User: What is the target?

Advisor: An isomerase from Pedobacter cryoconitis, possibly just one domain of it. The site spans a helix, nearby loops and strands bearing hydrophobic side chains.

User: The target sequence is MQTIEESITQYGKAWSTKGLENIKMALKNCWTPVSTYVDTQNDMITGIDDLAAHINELHEQTPGNKLQQLSKVDHHHNSGRFSWEFTGPDGKKIPGMDFLEFNDQNQITSIVGFFGPFTDL

The starting minibinder is MDEELAKYFSPAQVEQLRRIRETLREEGATPEAKERARRQLKGLEFLAYVNEYVDEEERRRRRRR

Predicted structure:
């Protein structure tokens, strides 16, 4: 059984993979048909096929983008978090973080993404 | 395209937006060309949000100095 760290690595690989079928294959072991993805810019997306289509569209829409994991996954009680950075085609960067939940098989069941650093008090 | 978002575009992105709008208005454009134009538009909107963040972060840094 893979670890949650390995599942997050596979998840990150999907975002750096070109081609719809290749993206689906990268998600196969870390995502499920009922898993959900939502972020600041996108309404909820359910399942492997729809998330893969979204990732494929992002690559087509922003050629040369880079999405890189910046932290280890910090987790407890089937929930976790990690940070990342998006770099656009022109080199402009925005940091972010994901909150995630995962099942006892370490498949990711939900991702809630946040753009930008925490807002200061 | 929201006018506020357009202010964050580079010259190349402004030209890309112009071409996208022409394609979407064109009666002779194929359905495939229009669909590509719609995807490109969504990508520009996302990049505009990234640019907005960068501009706001620069303003925050200046205020702290």
């Amino acid at each position: 059984m893979q670890t949650i760290e390995e599942s997050i690595t596979q998840y990150g690989k999907a975002w750096s993979t070109k081609g719809l079928e290749n993206i689906k294959m990268a998600l196969k072991n870390c995502w499920t048909p009922v898993s959900t993805y939502v972020d600041t810019q996108n309404d909820m997306i359910t399942g492997i096929d729809d998330l893969a289509a979204h990732i494929n569209e992002l690559h087509e829409q922003t050629p040369g983008n880079k999405l890189q994991q910046l932290s280890k996954v910090d987790h407890h009680h089937n929930s976790g978090r990690f940070s990342w950075e998006f770099t656009g085609p022109d080199g402009k960067k925005i940091p972010g973080m994901d909150f995630l939940e995962f099942n006892d098989q370490n498949q990711i069941t939900s991702i809630v993404g946040f753009f930008g650093p925490f807002t200061d008090l | 395209m929201d006018e506020e978002l357009a202010k964050y575009f580079s010259p190349a992105q402004v030209e890309q937006l112009r071409r996208i709008r022409e394609t979407l208005r064109e009666e002779g454009a194929t359905p495939e060309a229009k669909e590509r134009a719609r995807r490109q538009l969504k990508g520009l909107e996302f990049l505009a949000y990234v640019n907005e963040y960068v501009d706001e972060e620069e303003r925050r840094r200046r205020r702290r100095r």

How should I read the results?

Advisor: All structures and outcomes here come from computational prediction, not experiment. Each variant is compared with the template, the best design so far. Swaps are always in the binder, which meets the target mainly through its third helix.

User: Take Arg39 to Pro, Phe46 to Asn and Val54 to Pro. Arg39 pairs with target Glu60, Phe46 nestles among target Gln41, Leu58, Phe86 and Phe115, and Val54 touches target Lys92.

Advisor: Predicted affinity decreases, and no reliable pose emerges. Prolines probably disrupt the helix, and Asn suits a hydrophobic pocket poorly.

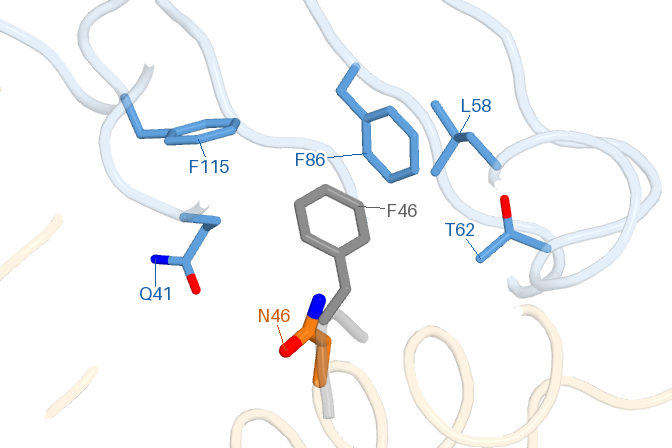
Phe46 to Asn near target Leu58, Phe86 and Phe115, with the old side chain gray, the new orange and target residues blue. In every panel, a dashed line is a polar contact in that particular model; a bond that most other predictions lack is treated as absent in the text.

User: What about Gln13 to His, Lys42 to Asn and Tyr53 to Val? Gln13 grazes target Asp90, Lys42 grazes target Asn42 and Gln61, and Tyr53 covers target Ile94, Pro95 and Pro117.

Advisor: This is predicted to bind worse, with uncertain placement. Losing the ring may matter, but no swap is isolated.

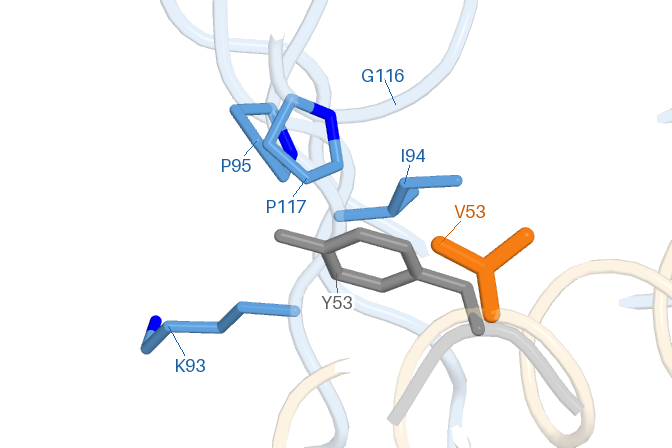
Tyr53 to Val near target Ile94, Pro95 and Pro117.

User: And Tyr53 to Val with Val54 to Gln, beside target Lys92?

Advisor: The prediction is essentially unchanged, so the template stays. Val53 keeps only target Ile94, Gln54 still meets Lys92, and binder Arg39 gains a salt bridge to target Glu57. The ring appears dispensable here.

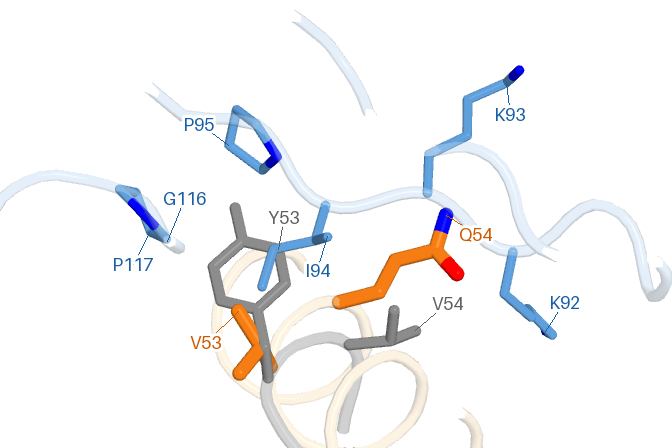
Tyr53 to Val and Val54 to Gln near target Lys92 and Ile94.

User: Leu47 to Asp with Tyr53 to Trp? Leu47 rests against target Thr62, Phe86 and Pro89.

Advisor: The calculation disfavors it and cannot place it reliably. Burying a carboxylate is a plausible cost, though Trp's bulk could contribute.

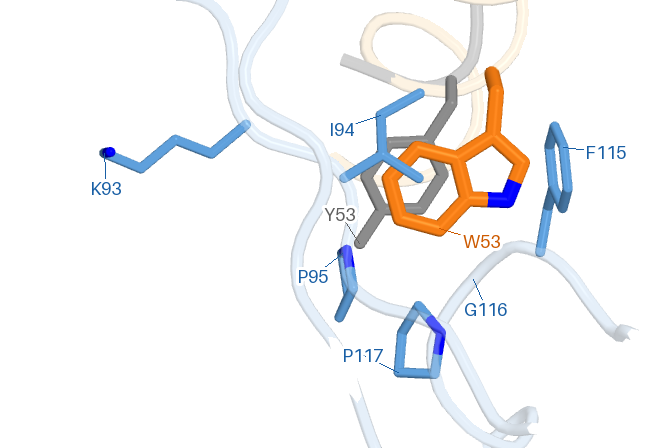
Tyr53 to Trp near target Ile94, Pro95 and Pro117.

User: Phe46 to Ser, in the pocket, with Tyr49 to Leu? Tyr49 leans on target Gln41.

Advisor: A predicted loss, without a dependable pose. Ser would probably leave the pocket unfilled.

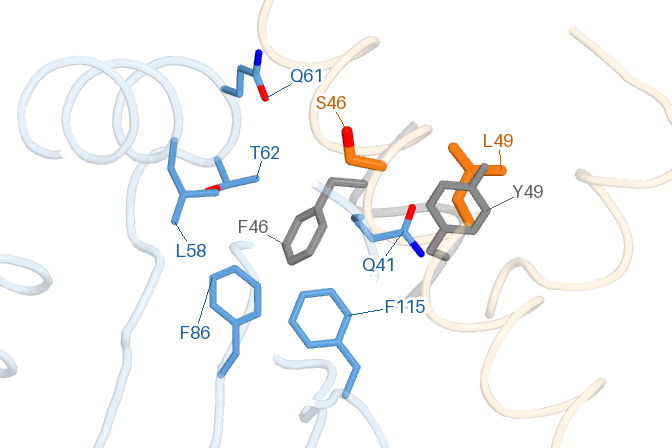
Phe46 to Ser and Tyr49 to Leu near target Gln41, Leu58 and Phe86.

User: Gly43 to Leu, Leu47 to His and Tyr53 to Leu? Gly43 only brushes target Gln61 and Thr62.

Advisor: Predicted affinity falls, and the pose is unresolved. Leu43 might crowd the target helix, or His47 might be too polar.

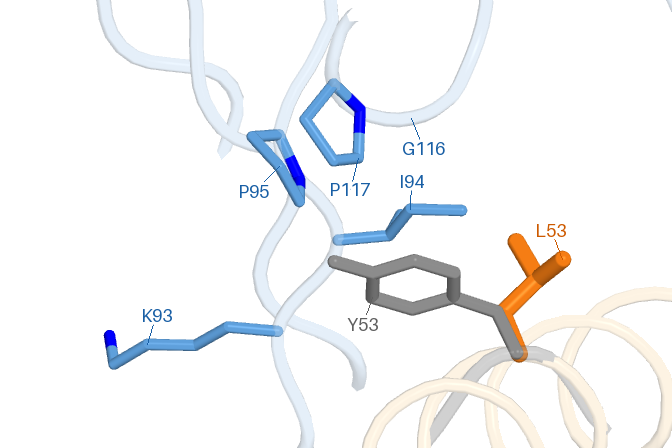
Tyr53 to Leu near target Ile94, Pro95 and Pro117.

User: Lys42 to Ser with Gly43 to Val? Both originals lightly touch target Gln61.

Advisor: A large predicted gain makes this the template. Ser42 hydrogen bonds to target Asn42, and Val43 fits against target Glu57, Leu58 and Gln61, plausibly filling space that Gly leaves empty. Binder Arg39 and Gln40 add packing along that helix. The two swaps share the credit.

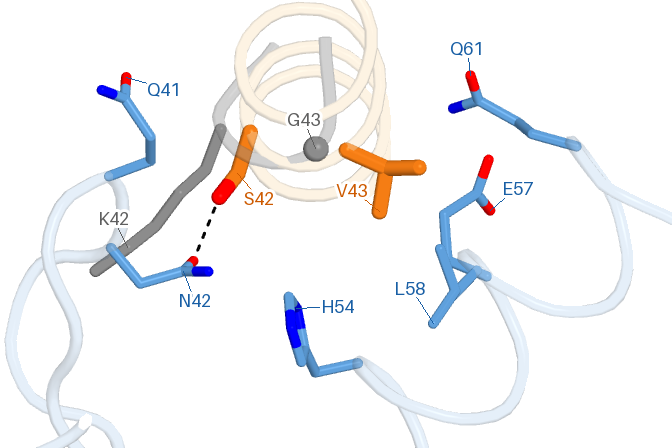
Gly43 to Val and Lys42 to Ser near target Asn42, Glu57, Leu58 and Gln61.

User: Glu35 to Lys, Glu45 to Ser and Tyr49 to Leu? Glu35 now sits near target Asp50, Glu45 skims target Gln41, and Tyr49 contacts target Thr40, Gln41, Ile94 and Phe115.

Advisor: It is predicted to bind better and becomes the template. Lys35 replaces likely repulsion with a salt bridge to target Asp50. Ser45 hydrogen bonds to target Gln41, as binder Ser42 now does through that residue's backbone. Leu49 keeps target Gln41 and Phe115, which suggests that Ser46 drove the earlier loss.

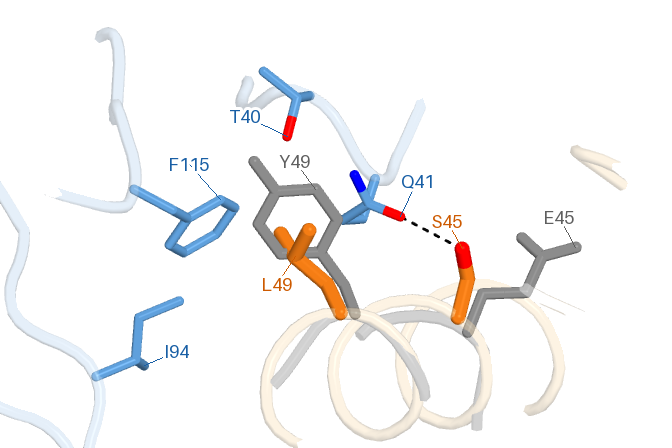
Tyr49 to Leu and Glu45 to Ser near target Gln41 and Phe115.

User: Leu17 to Val and Arg21 to Asp? Neither holds a target contact.

Advisor: Predicted affinity holds steady, and the template stays. Both remain off the interface, despite small packing shifts elsewhere.

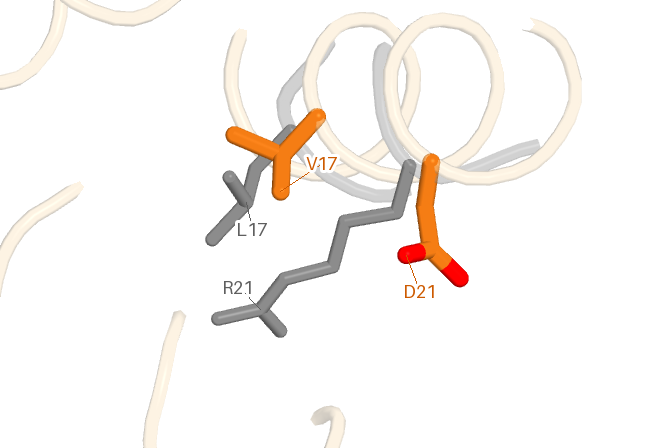
Leu17 to Val and Arg21 to Asp, with no target residue nearby.

User: Ser42 to Lys, Ser45 to Glu and Ala48 to Ile? The serines bond to target Gln41, while Ala48 makes no lasting contact.

Advisor: This is disfavored by the calculation. Lys42 keeps the backbone bond, but Glu45 loses its hydrogen bond, Ile48 adds no contact, and binder Phe46 slips off target Gln41. Short side chains seem to fit this spot better.

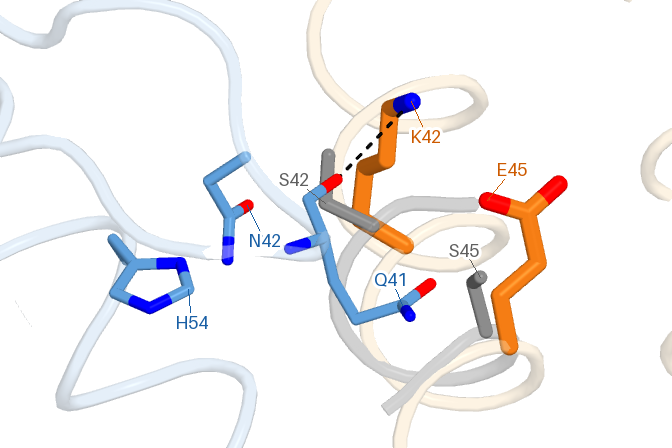
Ser42 to Lys and Ser45 to Glu near target Gln41 and Asn42.

User: Glu4 to Ser, Phe9 to Leu and Glu32 to Ala? None engages the target.

Advisor: Predicted affinity increases, and all three enter the template. The new residues also stay clear of the target. Binder Leu49 gains target Ile94 while Leu47 loses target Phe86, but the contacts do not explain the gain.

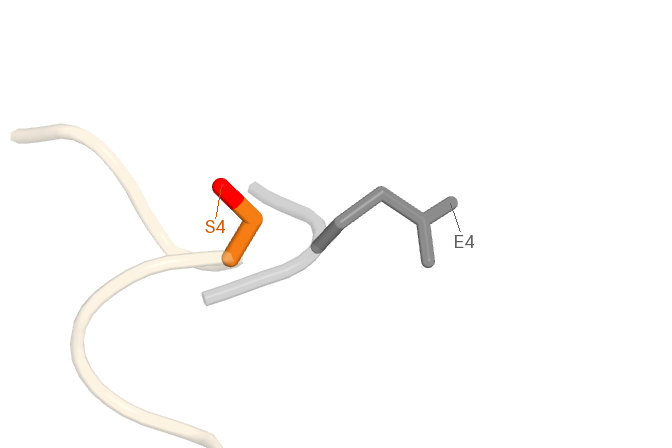
Glu4 to Ser, with no target residue nearby.

User: Gln40 to Asn and Val43 to Lys? Gln40 touches target Glu57 and makes a backbone hydrogen bond with target Gln61; Val43 sits against both and target Leu58.

Advisor: A large predicted loss, with no trustworthy pose. Lys may be too long and charged for that niche, and Asn is a weaker helix former.

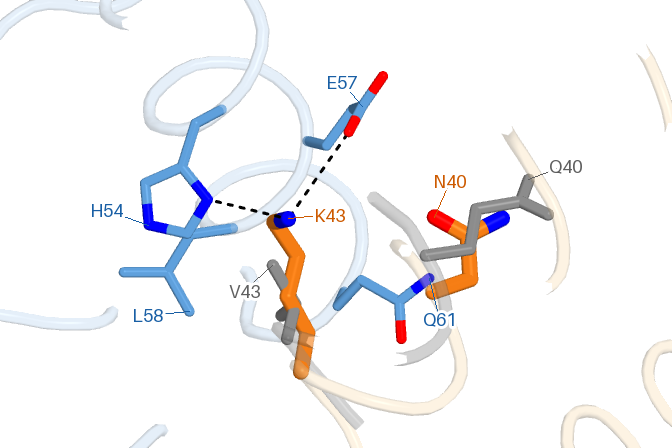
Val43 to Lys and Gln40 to Asn near target Glu57, Leu58 and Gln61.

User: Ala48 to Val, Glu57 to Gln and Arg60 to Ala? These binder residues lack stable target contacts.

Advisor: The calculation sees little difference, presumably because the replacements lack them too. The template stands.

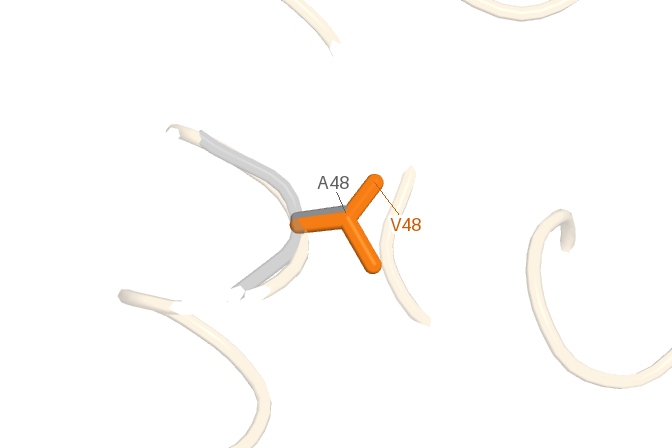
Ala48 to Val, with no target residue nearby.

User: Ala6 to His, Arg25 to Ala and Arg65 to Gln, all outside the interface?

Advisor: Predicted binding is about level. None reaches the target, and none is kept.

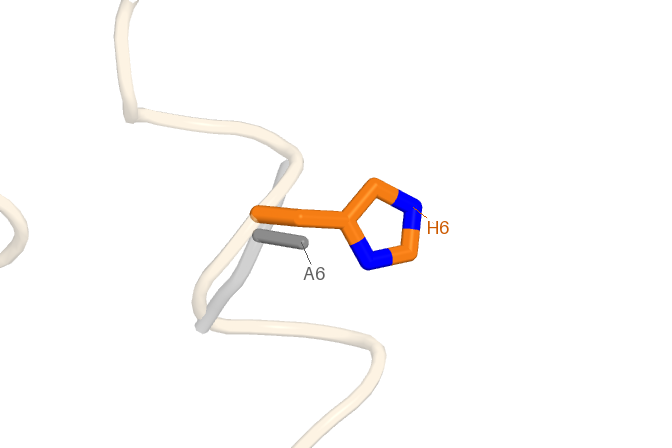
Ala6 to His, with no target residue nearby.

User: Lys35 to Gln, Val43 to Lys and Leu47 to Val? They currently meet target Asp50, Leu58 and Thr62, respectively.

Advisor: This is predicted to bind far worse. Lys43 bonds to target His54 and pairs with target Glu57, yet the Asp50 bridge disappears, Val47 hardly reaches the target, and binder Arg39 and Gln40 lose packing. New polar contacts apparently cannot repay those losses.

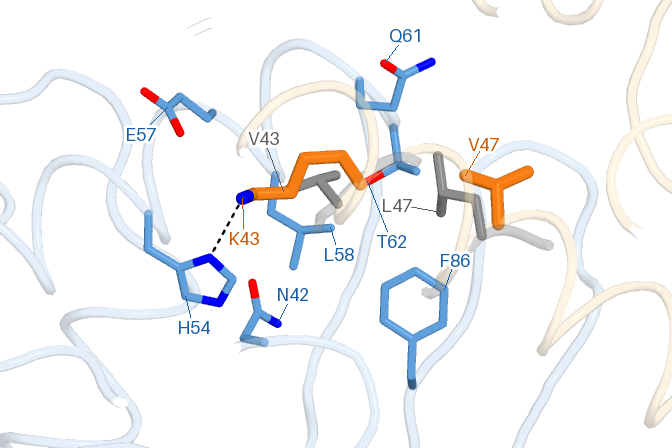
Val43 to Lys and Leu47 to Val near target His54, Glu57 and Thr62.

User: Arg36 to Asp, Glu56 to Asp and Arg65 to Gln? Only Arg36 touches the target, faintly, at Glu60.

Advisor: No appreciable predicted change, so the template remains. Asp36 lies near the like charge of target Glu57, perhaps tolerated because water screens it.

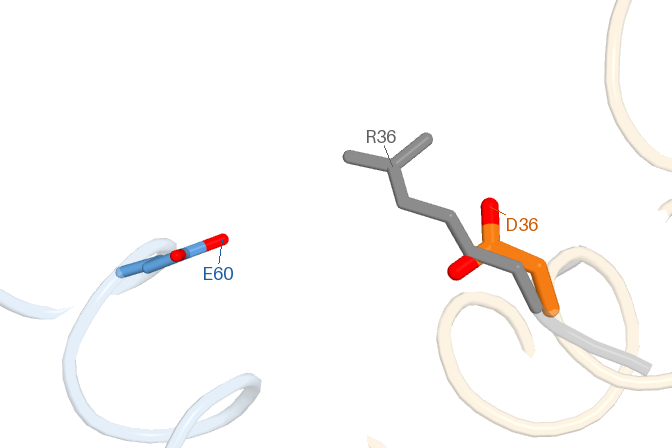
Arg36 to Asp near target Glu60.

User: Gln40 to Leu, Leu47 to Ala and Asn51 to Trp? Gln40 meets target Glu57 and Gln61, Leu47 touches target Thr62, and Asn51 hydrogen bonds to target Lys92.

Advisor: Predicted affinity decreases sharply. Leu40 and Trp51 still touch those partners but without the hydrogen bonds, and Ala47 loses contact. Any of these losses could contribute.

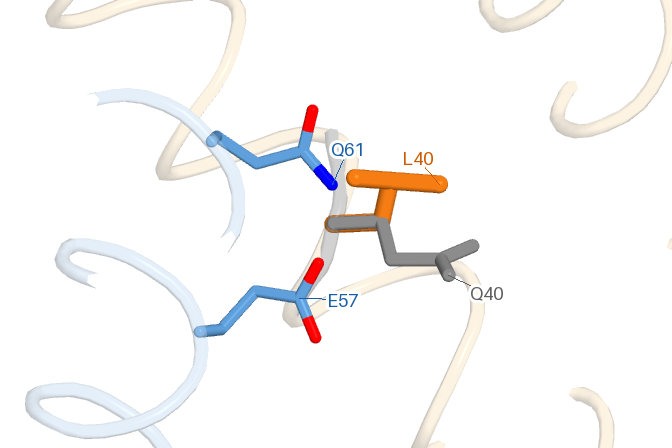
Gln40 to Leu near target Glu57 and Gln61.

User: Gln16 to Trp, Val50 to Met and Val54 to Tyr? Gln16 brushes target Gln61, Val50 contacts target Phe86, Lys92 and Ile94, and Val54 touches that lysine.

Advisor: A predicted loss. Trp16 leans on target Gln61, Met50 adds target Lys93, and Tyr54 keeps target Lys92. However, binder Gln40 loses its backbone bond and Leu47 leaves target Thr62, so the bulk may displace the helix.

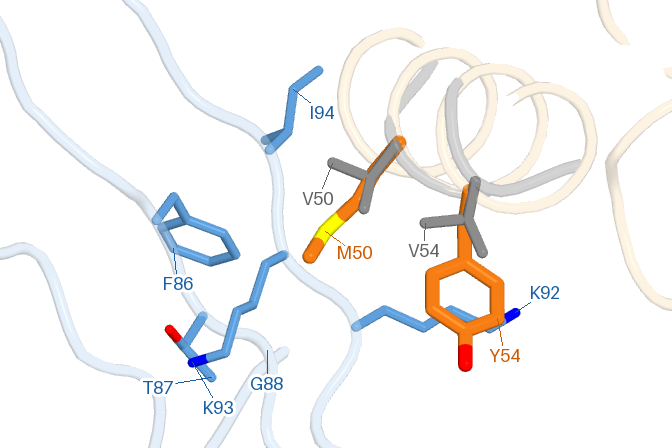
Val50 to Met and Val54 to Tyr near target Phe86, Lys92 and Ile94.

User: Which design comes out best?

Advisor: The template carrying Glu4 to Ser, Phe9 to Leu, Glu32 to Ala, Glu35 to Lys, Lys42 to Ser, Gly43 to Val, Glu45 to Ser and Tyr49 to Leu. It is predicted to bind far better than the start, with a confidently modelled interface.

Its sequence is MDESLAKYLSPAQVEQLRRIRETLREEGATPAAKKRARRQLSVLSFLALVNEYVDEEERRRRRRR

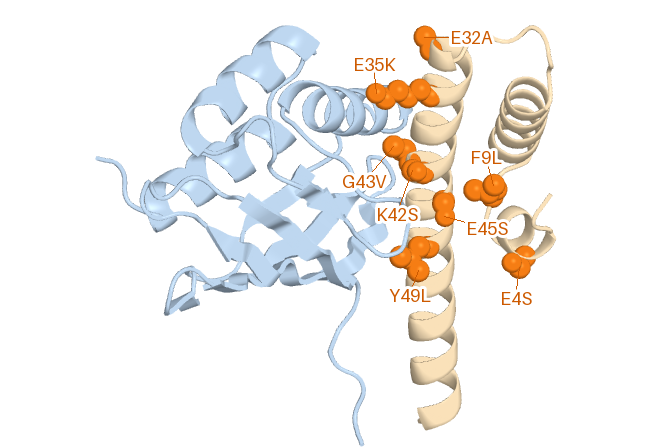
The final complex, with the target pale blue, the binder pale orange and changed side chains as orange spheres.

User: What does this target want from a binder?

Advisor: The predictions favor an unbroken helix with a hydrophobic center: Phe46 among target Leu58, Phe86, Ile94 and Phe115, compact Val43 against the target helix, and Leu47, Leu49 and Val50 around them. At the edges they favor binder Lys35 opposite target Asp50, short polar Ser42 and Ser45 beside target Gln41 and Asn42, and hydrogen bonds from binder Gln40 and Asn51 to target Gln61 and Lys92. Binder Arg39 adds packing on the target helix, as do Tyr53 and Val54 on the strand, though that pair tolerates some change.

They disfavor variants with prolines in the binding helix, small polar residues at binder position 46, Lys at 43, polar or smaller residues at 47, or added bulk at 50 and 54 together. Because the swaps come in groups, each single-position preference remains an inference.